# Substitutions in a minibinder against a Eubacteriales nucleotidyltransferase domain protein

The surface covered by this binder was mostly loop. One stretch of the target presented an aspartate beside a tyrosine, while another ran from the end of a helix, through a loop bearing asparagine, cysteine and isoleucine, to a lysine on a strand. The target was a nucleotidyltransferase domain-containing protein from Eubacteriales, possibly a single domain of it, and the binder was a helical miniprotein of 94 residues. All structures and effects described here were predicted by computer, and binding was never measured.

Target sequence: MMFGINKKILDEIVYILSTDENIVNAYIFGSRARGDFKDYSDIDIALFVEDGNRSSTIAVDINEINCIYKFDIVMIKESTTKELLDNIRRDGVKIYQRS

Starting binder: SLEEAERALEAYDRLVESARKLEAGEHSRSVRAEAIRSFIMLAPGIGLPHDLEELQNLLTVSVEPILALIAFARSKSSREEVAARVERERAASQ

Structure prediction before any mutation:
């Protein structure tokens, strides 16, 4: 089980990401990426987008998945702190790349 | 540890609130998922095992098994017992 996430649920996340062409790639980061998570840990997902000013339903759609996990979705924008970007760069694991 | 005891107490309060919502007819996926997540957070602190796949499957059925899960957890430990552990851990951490 990658990241402690049921494969079917991970596949659903990737499918949802693929429905929005504005999303360039996405990473799981935090404890789920490092491997030091607990069963109740949030799943932190960073979304890198082509247009940071475009609104998106992706966070809502992922949070609508019928599962026990809680997702924290962060869209990466110009206002995103260097600290957060460094954490993603250091620990992040890519789960989606736009074709 | 104090953090674990505090987490269990928070989880207990969330679990009770989830039961209240479910009994009041709020059967949305988010309320049902929150109930199960609260059980997952609580279970280690009250010595209950859990199986993530089994718990995930509860989201595909009616709300009654979720309410039964909550009732089962509450039969194993009271809020007072969980809160007492917080106080014991707080004293031990000084």
């Amino acid at each position: 089980m990658m990241f402690g996430i049921n494969k079917k649920i991970l596949d659903e996340i990737v499918y949802i990401l693929s429905t929005d062409e504005n999303i360039v790639n996405a990473y799981i980061f935090g404890s789920r990426a490092r491997g030091d998570f607990k069963d109740y840990s949030d799943i932190d997902i960073a979304l890198f987008v082509e247009d940071g000013n475009r609104s998106s339903t992706i966070a809502v759609d992922i949070n609508e998945i019928n599962c026990i996990y809680k997702f924290d979705i962060v869209m990466i924008k110009e206002s995103t702190t260097k600290e957060l970007l460094d954490n993603i760069r250091r620990d992040g694991v890519k789960i989606y790349q736009r074709s | 540890s104090l953090e674990e005891a505090e987490r269990a107490l928070e989880a207990y309060d969330r679990l009770v609130e989830s039961a209240r919502k479910l009994e009041a007819g709020e059967h949305s996926r988010s309320v049902r998922a929150e109930a199960i997540r609260s059980f997952i957070m609580l279970a280690p602190g009250i010595g209950l095992p859990h199986d993530l796949e089994e718990l995930q499957n509860l989201l595909t059925v009616s709300v009654e098994p979720i309410l039964a899960l909550i009732a089962f957890a509450r039969s194993k430990s009271s809020r007072e017992e969980v809160a007492a552990r917080v106080e014991r851990e707080r004293a031990a951490s000084q």

In the starting model, the binder's Arg7, Ile40, Met41 and His50 gathered around the target's Asp39 and Tyr40. Binder residues Arg29, Ile36, Arg37, Gln56 and Leu59 lined the target segment from Asn63 to Lys70, and the binder's Leu52 bridged the two patches. Each design below made one substitution in the binder and was compared with the parent sequence, meaning the most favorable sequence up to that point.

Design 1. L59K was predicted to destabilize the complex severely. Leu59, on the binder's third helix, had rested against the target's Asn66, Cys67 and Ile68, with its backbone hydrogen-bonded to Asn66. The lysine version could not be placed reliably on the target, so its contacts were unknown. A charged group was probably costly to bury against this partly nonpolar loop.

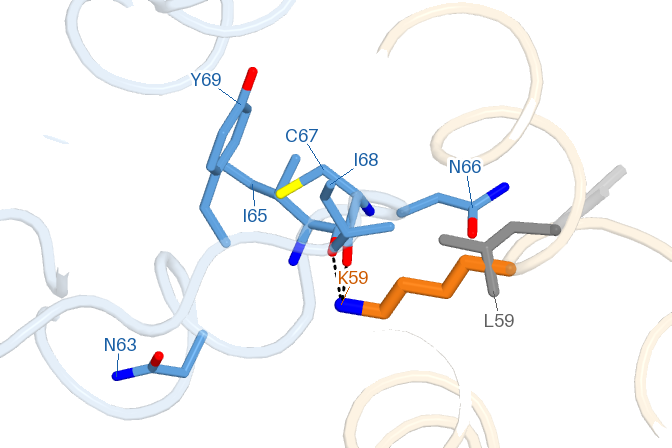
L59K near the target's Asn66, Cys67 and Ile68, with the old side chain in gray, the new one in orange and target residues in blue. Throughout, dashed lines are the polar contacts of just the one model drawn; the text counts only contacts that most of the models share.

Design 2. With M41L, the modelled interface deteriorated. Met41 on the second helix had touched the target's Tyr40, and leucine did too, so the contacts did not explain the loss. Unbranched, flexible methionine may simply fit an aromatic ring more closely.

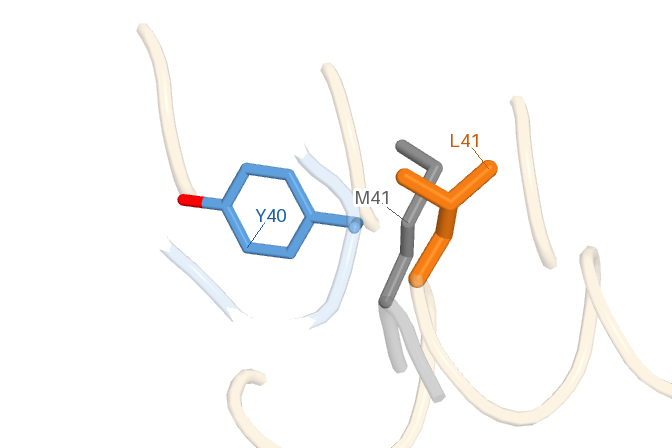
M41L beside the target's Tyr40.

Design 3. R7A left predicted binding essentially unchanged. Arg7 on the first helix had both lain against the target's Tyr40 and hydrogen-bonded to it, whereas alanine hardly reached it. Those interactions apparently added little, as can happen when a flexible polar side chain is equally well satisfied by water. The substitution was not kept.

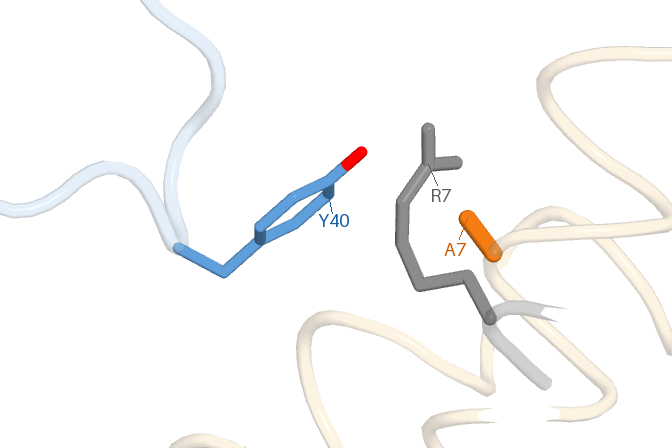
R7A with the target's Tyr40.

Design 4. Predicted binding was weaker with R37L. Arg37 on the second helix had stretched along the target's Ile68 and Lys70, and the shorter leucine met Tyr40 instead. The binder's Gln56 lost its contact with Cys67 and its hydrogen bonds to the backbone of Asn66 and Ile68, bonding instead to Tyr69. A new contact between the binder's Ala33 and the target's Ile68 evidently did not compensate.

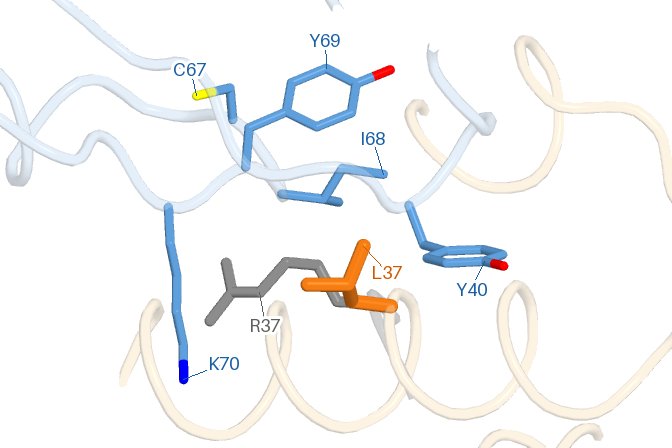
R37L among the target's Tyr40, Ile68 and Lys70.

Design 5. The modelled interface deteriorated sharply with R37Y. Tyrosine retained arginine's contact with the target's Lys70, touched Tyr40 and hydrogen-bonded to that residue's backbone, but it no longer met Ile68. A rigid ring may have been unable to follow the surface as arginine did, despite the added hydrogen bond.

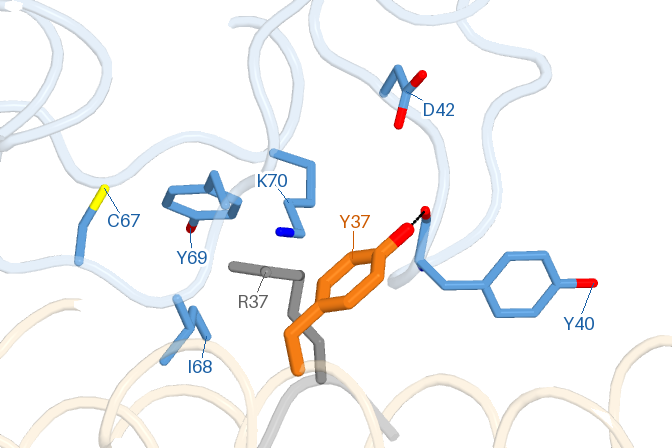
R37Y near the target's Tyr40, Ile68 and Lys70.

Design 6. I40T made predicted binding much weaker. The binder's Ile40, on the second helix, had sat against the target's Asp39 and Tyr40, and with threonine there was no dependable model of the complex. Threonine branches like isoleucine but is smaller and carries a hydroxyl, which suggested that nonpolar bulk mattered here.

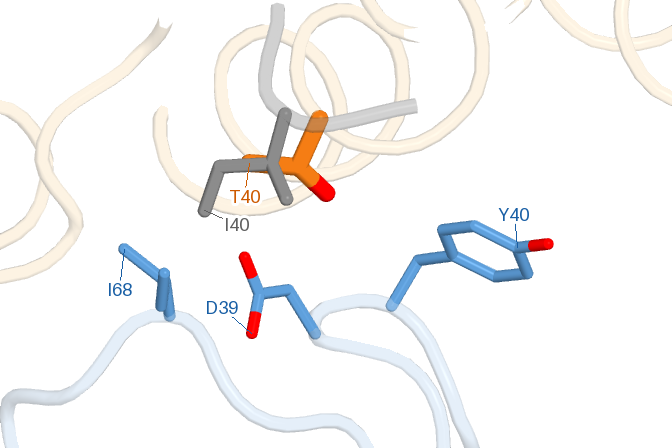
I40T facing the target's Asp39 and Tyr40.

Design 7. R37M was predicted to destabilize the complex. Methionine preserved arginine's contact with the target's Ile68 and added Tyr40 and Tyr69, but gave up Lys70. Elsewhere, the binder's Arg29 gained a hydrogen bond to the Cys67 backbone, and its Ala33 reached Ile68. Flexibility alone seemed insufficient without arginine's full length or polar tip.

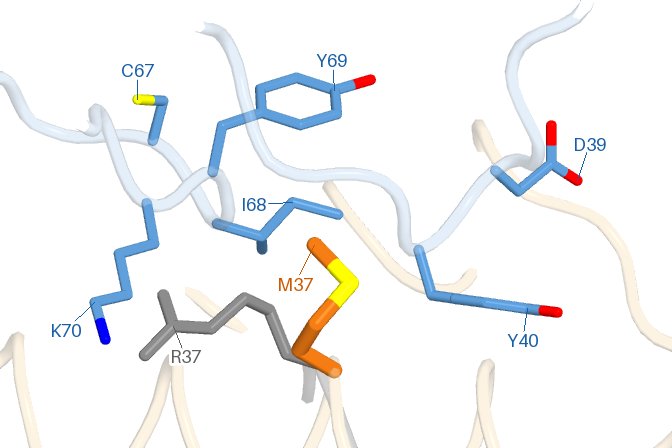
R37M among the target's Tyr40, Ile68, Tyr69 and Lys70.

Design 8. L52A weakened predicted binding. Leu52 on the third helix had spanned the target's Asp39 and Ile68, while alanine reached only Asp39. The binder's Leu59 also lost its side-chain contact with Asn66. Trimming the leucine probably left a gap between the patches and loosened the seating of the helix.

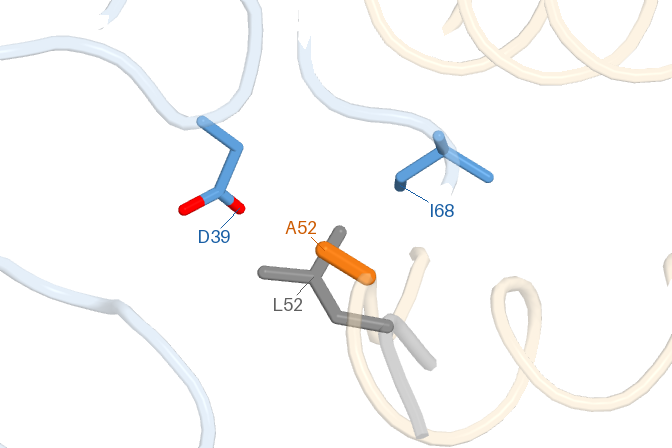
L52A with the target's Asp39 and Ile68.

Design 9. With H50E, the complex was predicted to be greatly destabilized. His50, in a binder loop, had hydrogen-bonded to the target's Asp39. Glutamate put a negative charge next to that aspartate, so repulsion was the likely cause. The binder's Arg29 picked up a hydrogen bond to the Cys67 backbone, to no apparent benefit.

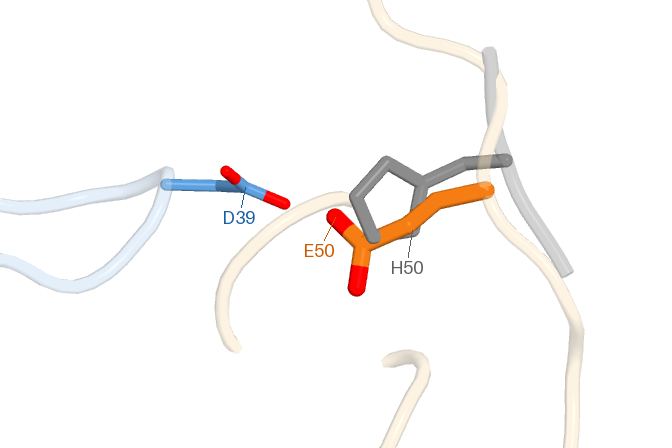
H50E next to the target's Asp39.

Design 10. R7Y caused the modelled interface to deteriorate. Tyrosine still lay against the target's Tyr40 but lacked arginine's hydrogen bond. Because alanine had shed the same bond without penalty, its loss was an unlikely explanation. The bulky ring may have fitted awkwardly, although the contacts did not settle this.

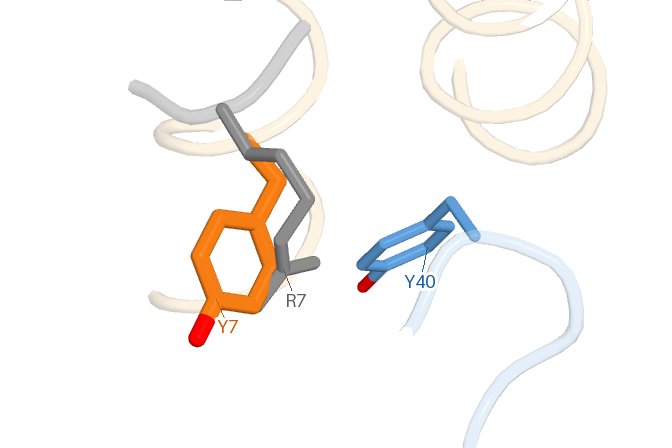
R7Y beside the target's Tyr40.

Design 11. L59Y gave weaker predicted binding. Like leucine, tyrosine touched the target's Asn66, Cys67 and Ile68, and a hydrogen bond to Asn66 was still present. The binder's Ala33 gained contact with Ile68, but its Gln56 lost the bond to the Asn66 backbone. The larger ring perhaps nudged the helix out of place. Together with the lysine result, this pointed to a site suited to a medium-sized nonpolar residue.

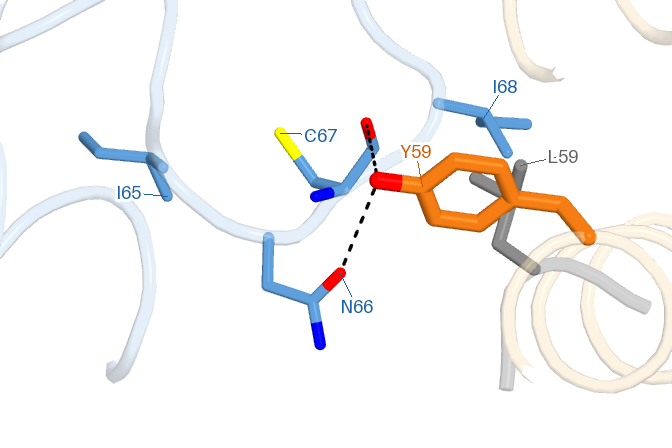
L59Y near the target's Asn66, Cys67 and Ile68, with the old binder superimposed on the new pose.

Design 12. Predicted binding fell steeply with R37W. Where arginine had lain along the target's Ile68 and Lys70, tryptophan yielded no trustworthy arrangement of the two proteins. As with tyrosine, a broad, rigid ring may have been too much for the space.

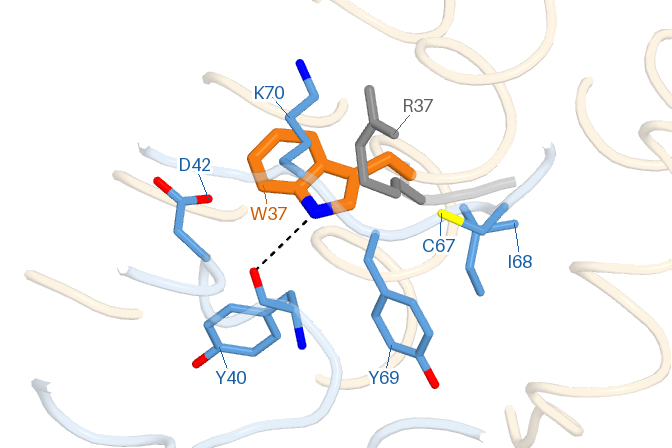
R37W near the target's Tyr40, Ile68 and Lys70.

Design 13. With H50Y, the modelled interface improved. Tyrosine hydrogen-bonded to the target's Asp39, as histidine had, and also nestled against it. A hydroxyl is a good donor to a carboxylate, and the larger ring probably added useful surface without the repulsion suspected for glutamate. The gain came even though the binder's Gln56 lost its contact with Cys67 and its bonds to the backbone of Asn66 and Ile68. This design became the parent sequence.

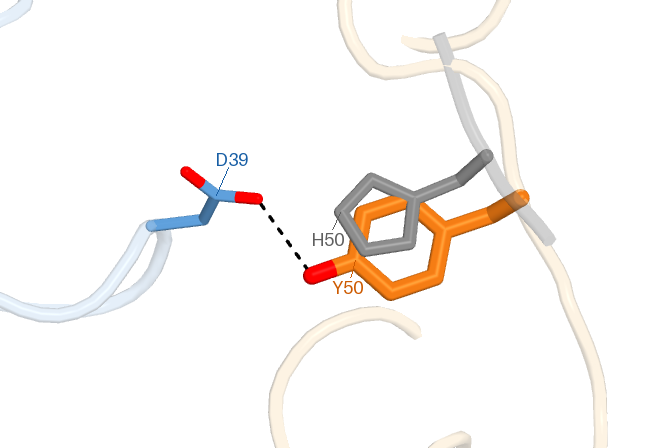
H50Y next to the target's Asp39.

Design 14. R37S was predicted to destabilize the complex strongly. In the new parent sequence, Arg37 lay along the target's Ile68 and Lys70 and also hydrogen-bonded to the Ile68 backbone. Serine only grazed Ile68. The binder's Ile40 and Leu52 gained contact with Ile68, and its Gln56 regained the bond to the Asn66 backbone, but these shifts apparently could not replace arginine's reach.

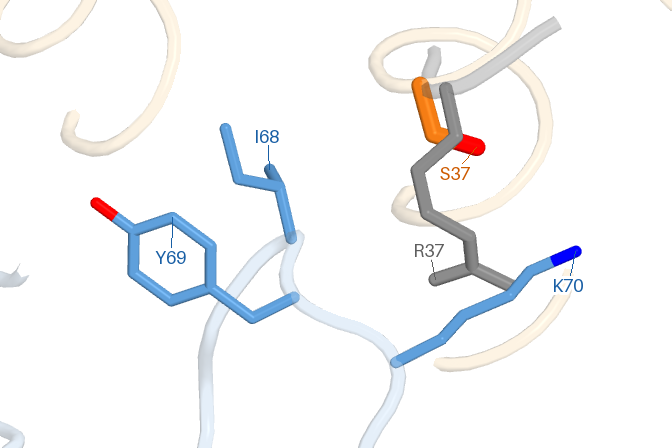
R37S with the target's Ile68, Tyr69 and Lys70.

Design 15. R29L made predicted binding stronger. In the parent sequence, Arg29 on the second helix touched the target's Glu64 and Asn66 and hydrogen-bonded to the backbone of Asn63 and Ile65. Leucine dropped those bonds and kept the contacts with Glu64 and Asn66. It may have covered the same spot at less cost, having fewer rotatable bonds to immobilize and no charge to pull from water. R29L joined H50Y in the parent sequence.

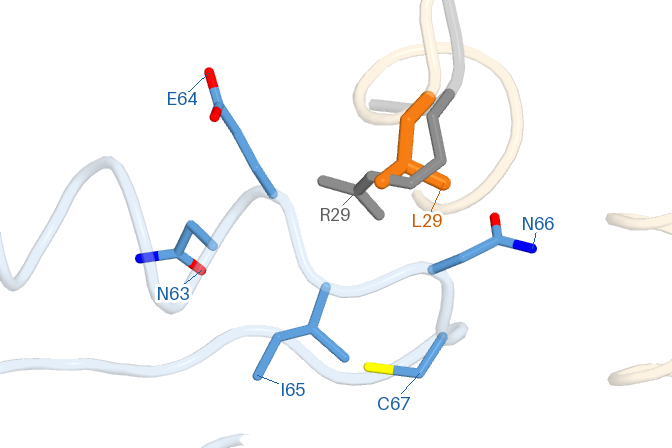
R29L along the target's Asn63, Glu64, Ile65 and Asn66.

Design 16. A84E made no appreciable difference to the modelled interface. Position 84 lay on the binder's fifth helix, where neither alanine nor glutamate consistently touched the target. The added charge was presumably too distant to matter, and the parent sequence was retained.

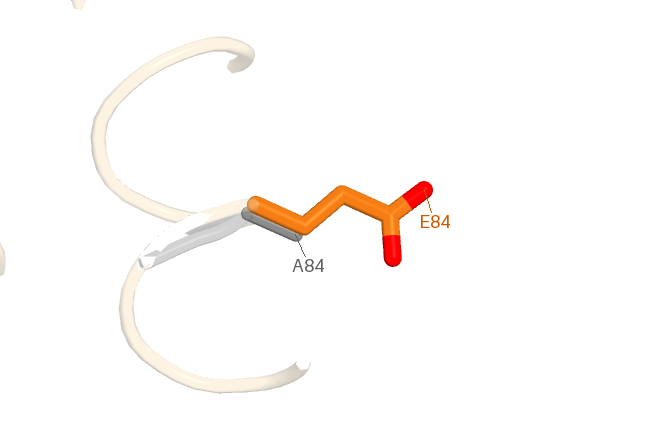
A84E, with no target residue near enough to appear.

Design 17. Predicted binding stayed about level with V82I. Also on the fifth helix, this position had no lasting contact with the target as either valine or isoleucine. The extra carbon seemed to be tolerated, but the substitution was not carried forward.

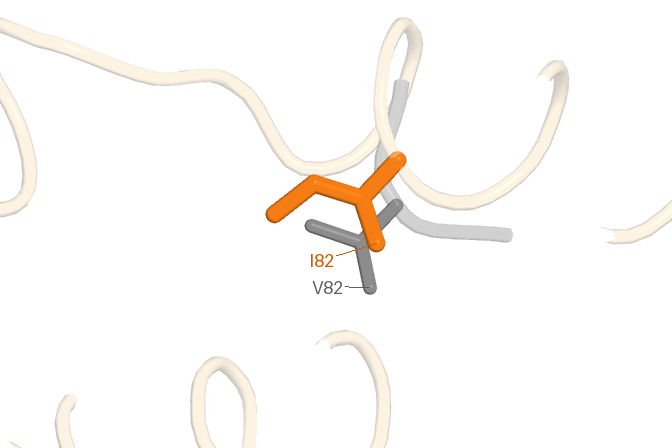
V82I, with the target too far away to be shown.

Design 18. L55F led to a large deterioration of the modelled interface. Leu55 on the third helix had only brushed the target's Ile68, and phenylalanine did no more, while the binder's Ala33 lost its contact with Ile68. These small changes did not account for so large an effect. The ring may have disturbed the fit between the binder's own helices.

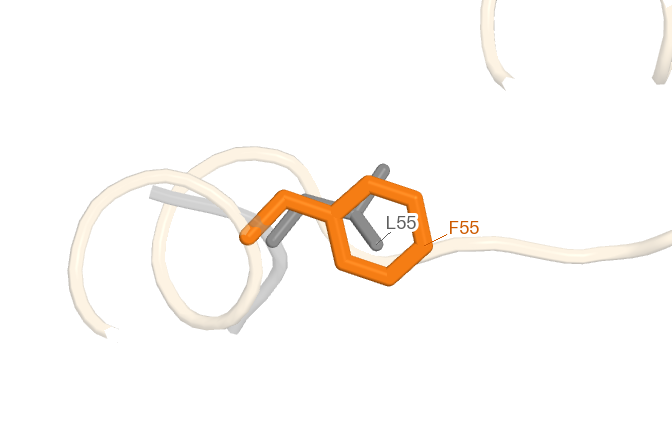
L55F, with no target residue within range of the drawing.

The best design overall was design 15, carrying R29L/H50Y. Its predicted binding was much stronger than that of the starting binder, and its interface was modelled with confidence.

Final binder: SLEEAERALEAYDRLVESARKLEAGEHSLSVRAEAIRSFIMLAPGIGLPYDLEELQNLLTVSVEPILALIAFARSKSSREEVAARVERERAASQ

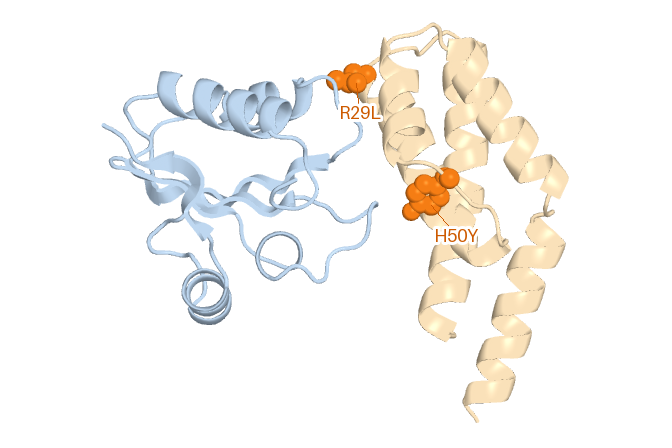
The whole final complex, with the target in pale blue, the binder in pale orange and the side chains changed by R29L/H50Y as orange spheres.

At the target's Asp39 and Tyr40, the predictions favored a neutral aromatic hydrogen-bond donor at binder position 50, with tyrosine preferred over histidine, and nonpolar support from Ile40 and Met41. Position 7 accepted either arginine or alanine.

Along the target's Glu64 to Lys70, they favored leucine at binder positions 29 and 59, and leucine over alanine at 52. Position 37 needed a long, flexible side chain with a polar tip: only arginine reached both Ile68 and Lys70, and every replacement tried fared worse. The binder's Ala33, Ile36 and Gln56 also touched Ile68 in the final model, but were never varied.

The predictions argued against a negative charge beside the target's Asp39, a small polar residue at binder position 37 or 40, lysine at 59, and aromatic rings at 7, 37, 55 or 59. Extra hydrogen bonds were no guarantee of a better modelled interface, and the favored side chains seemed to be those whose size and shape matched the surface.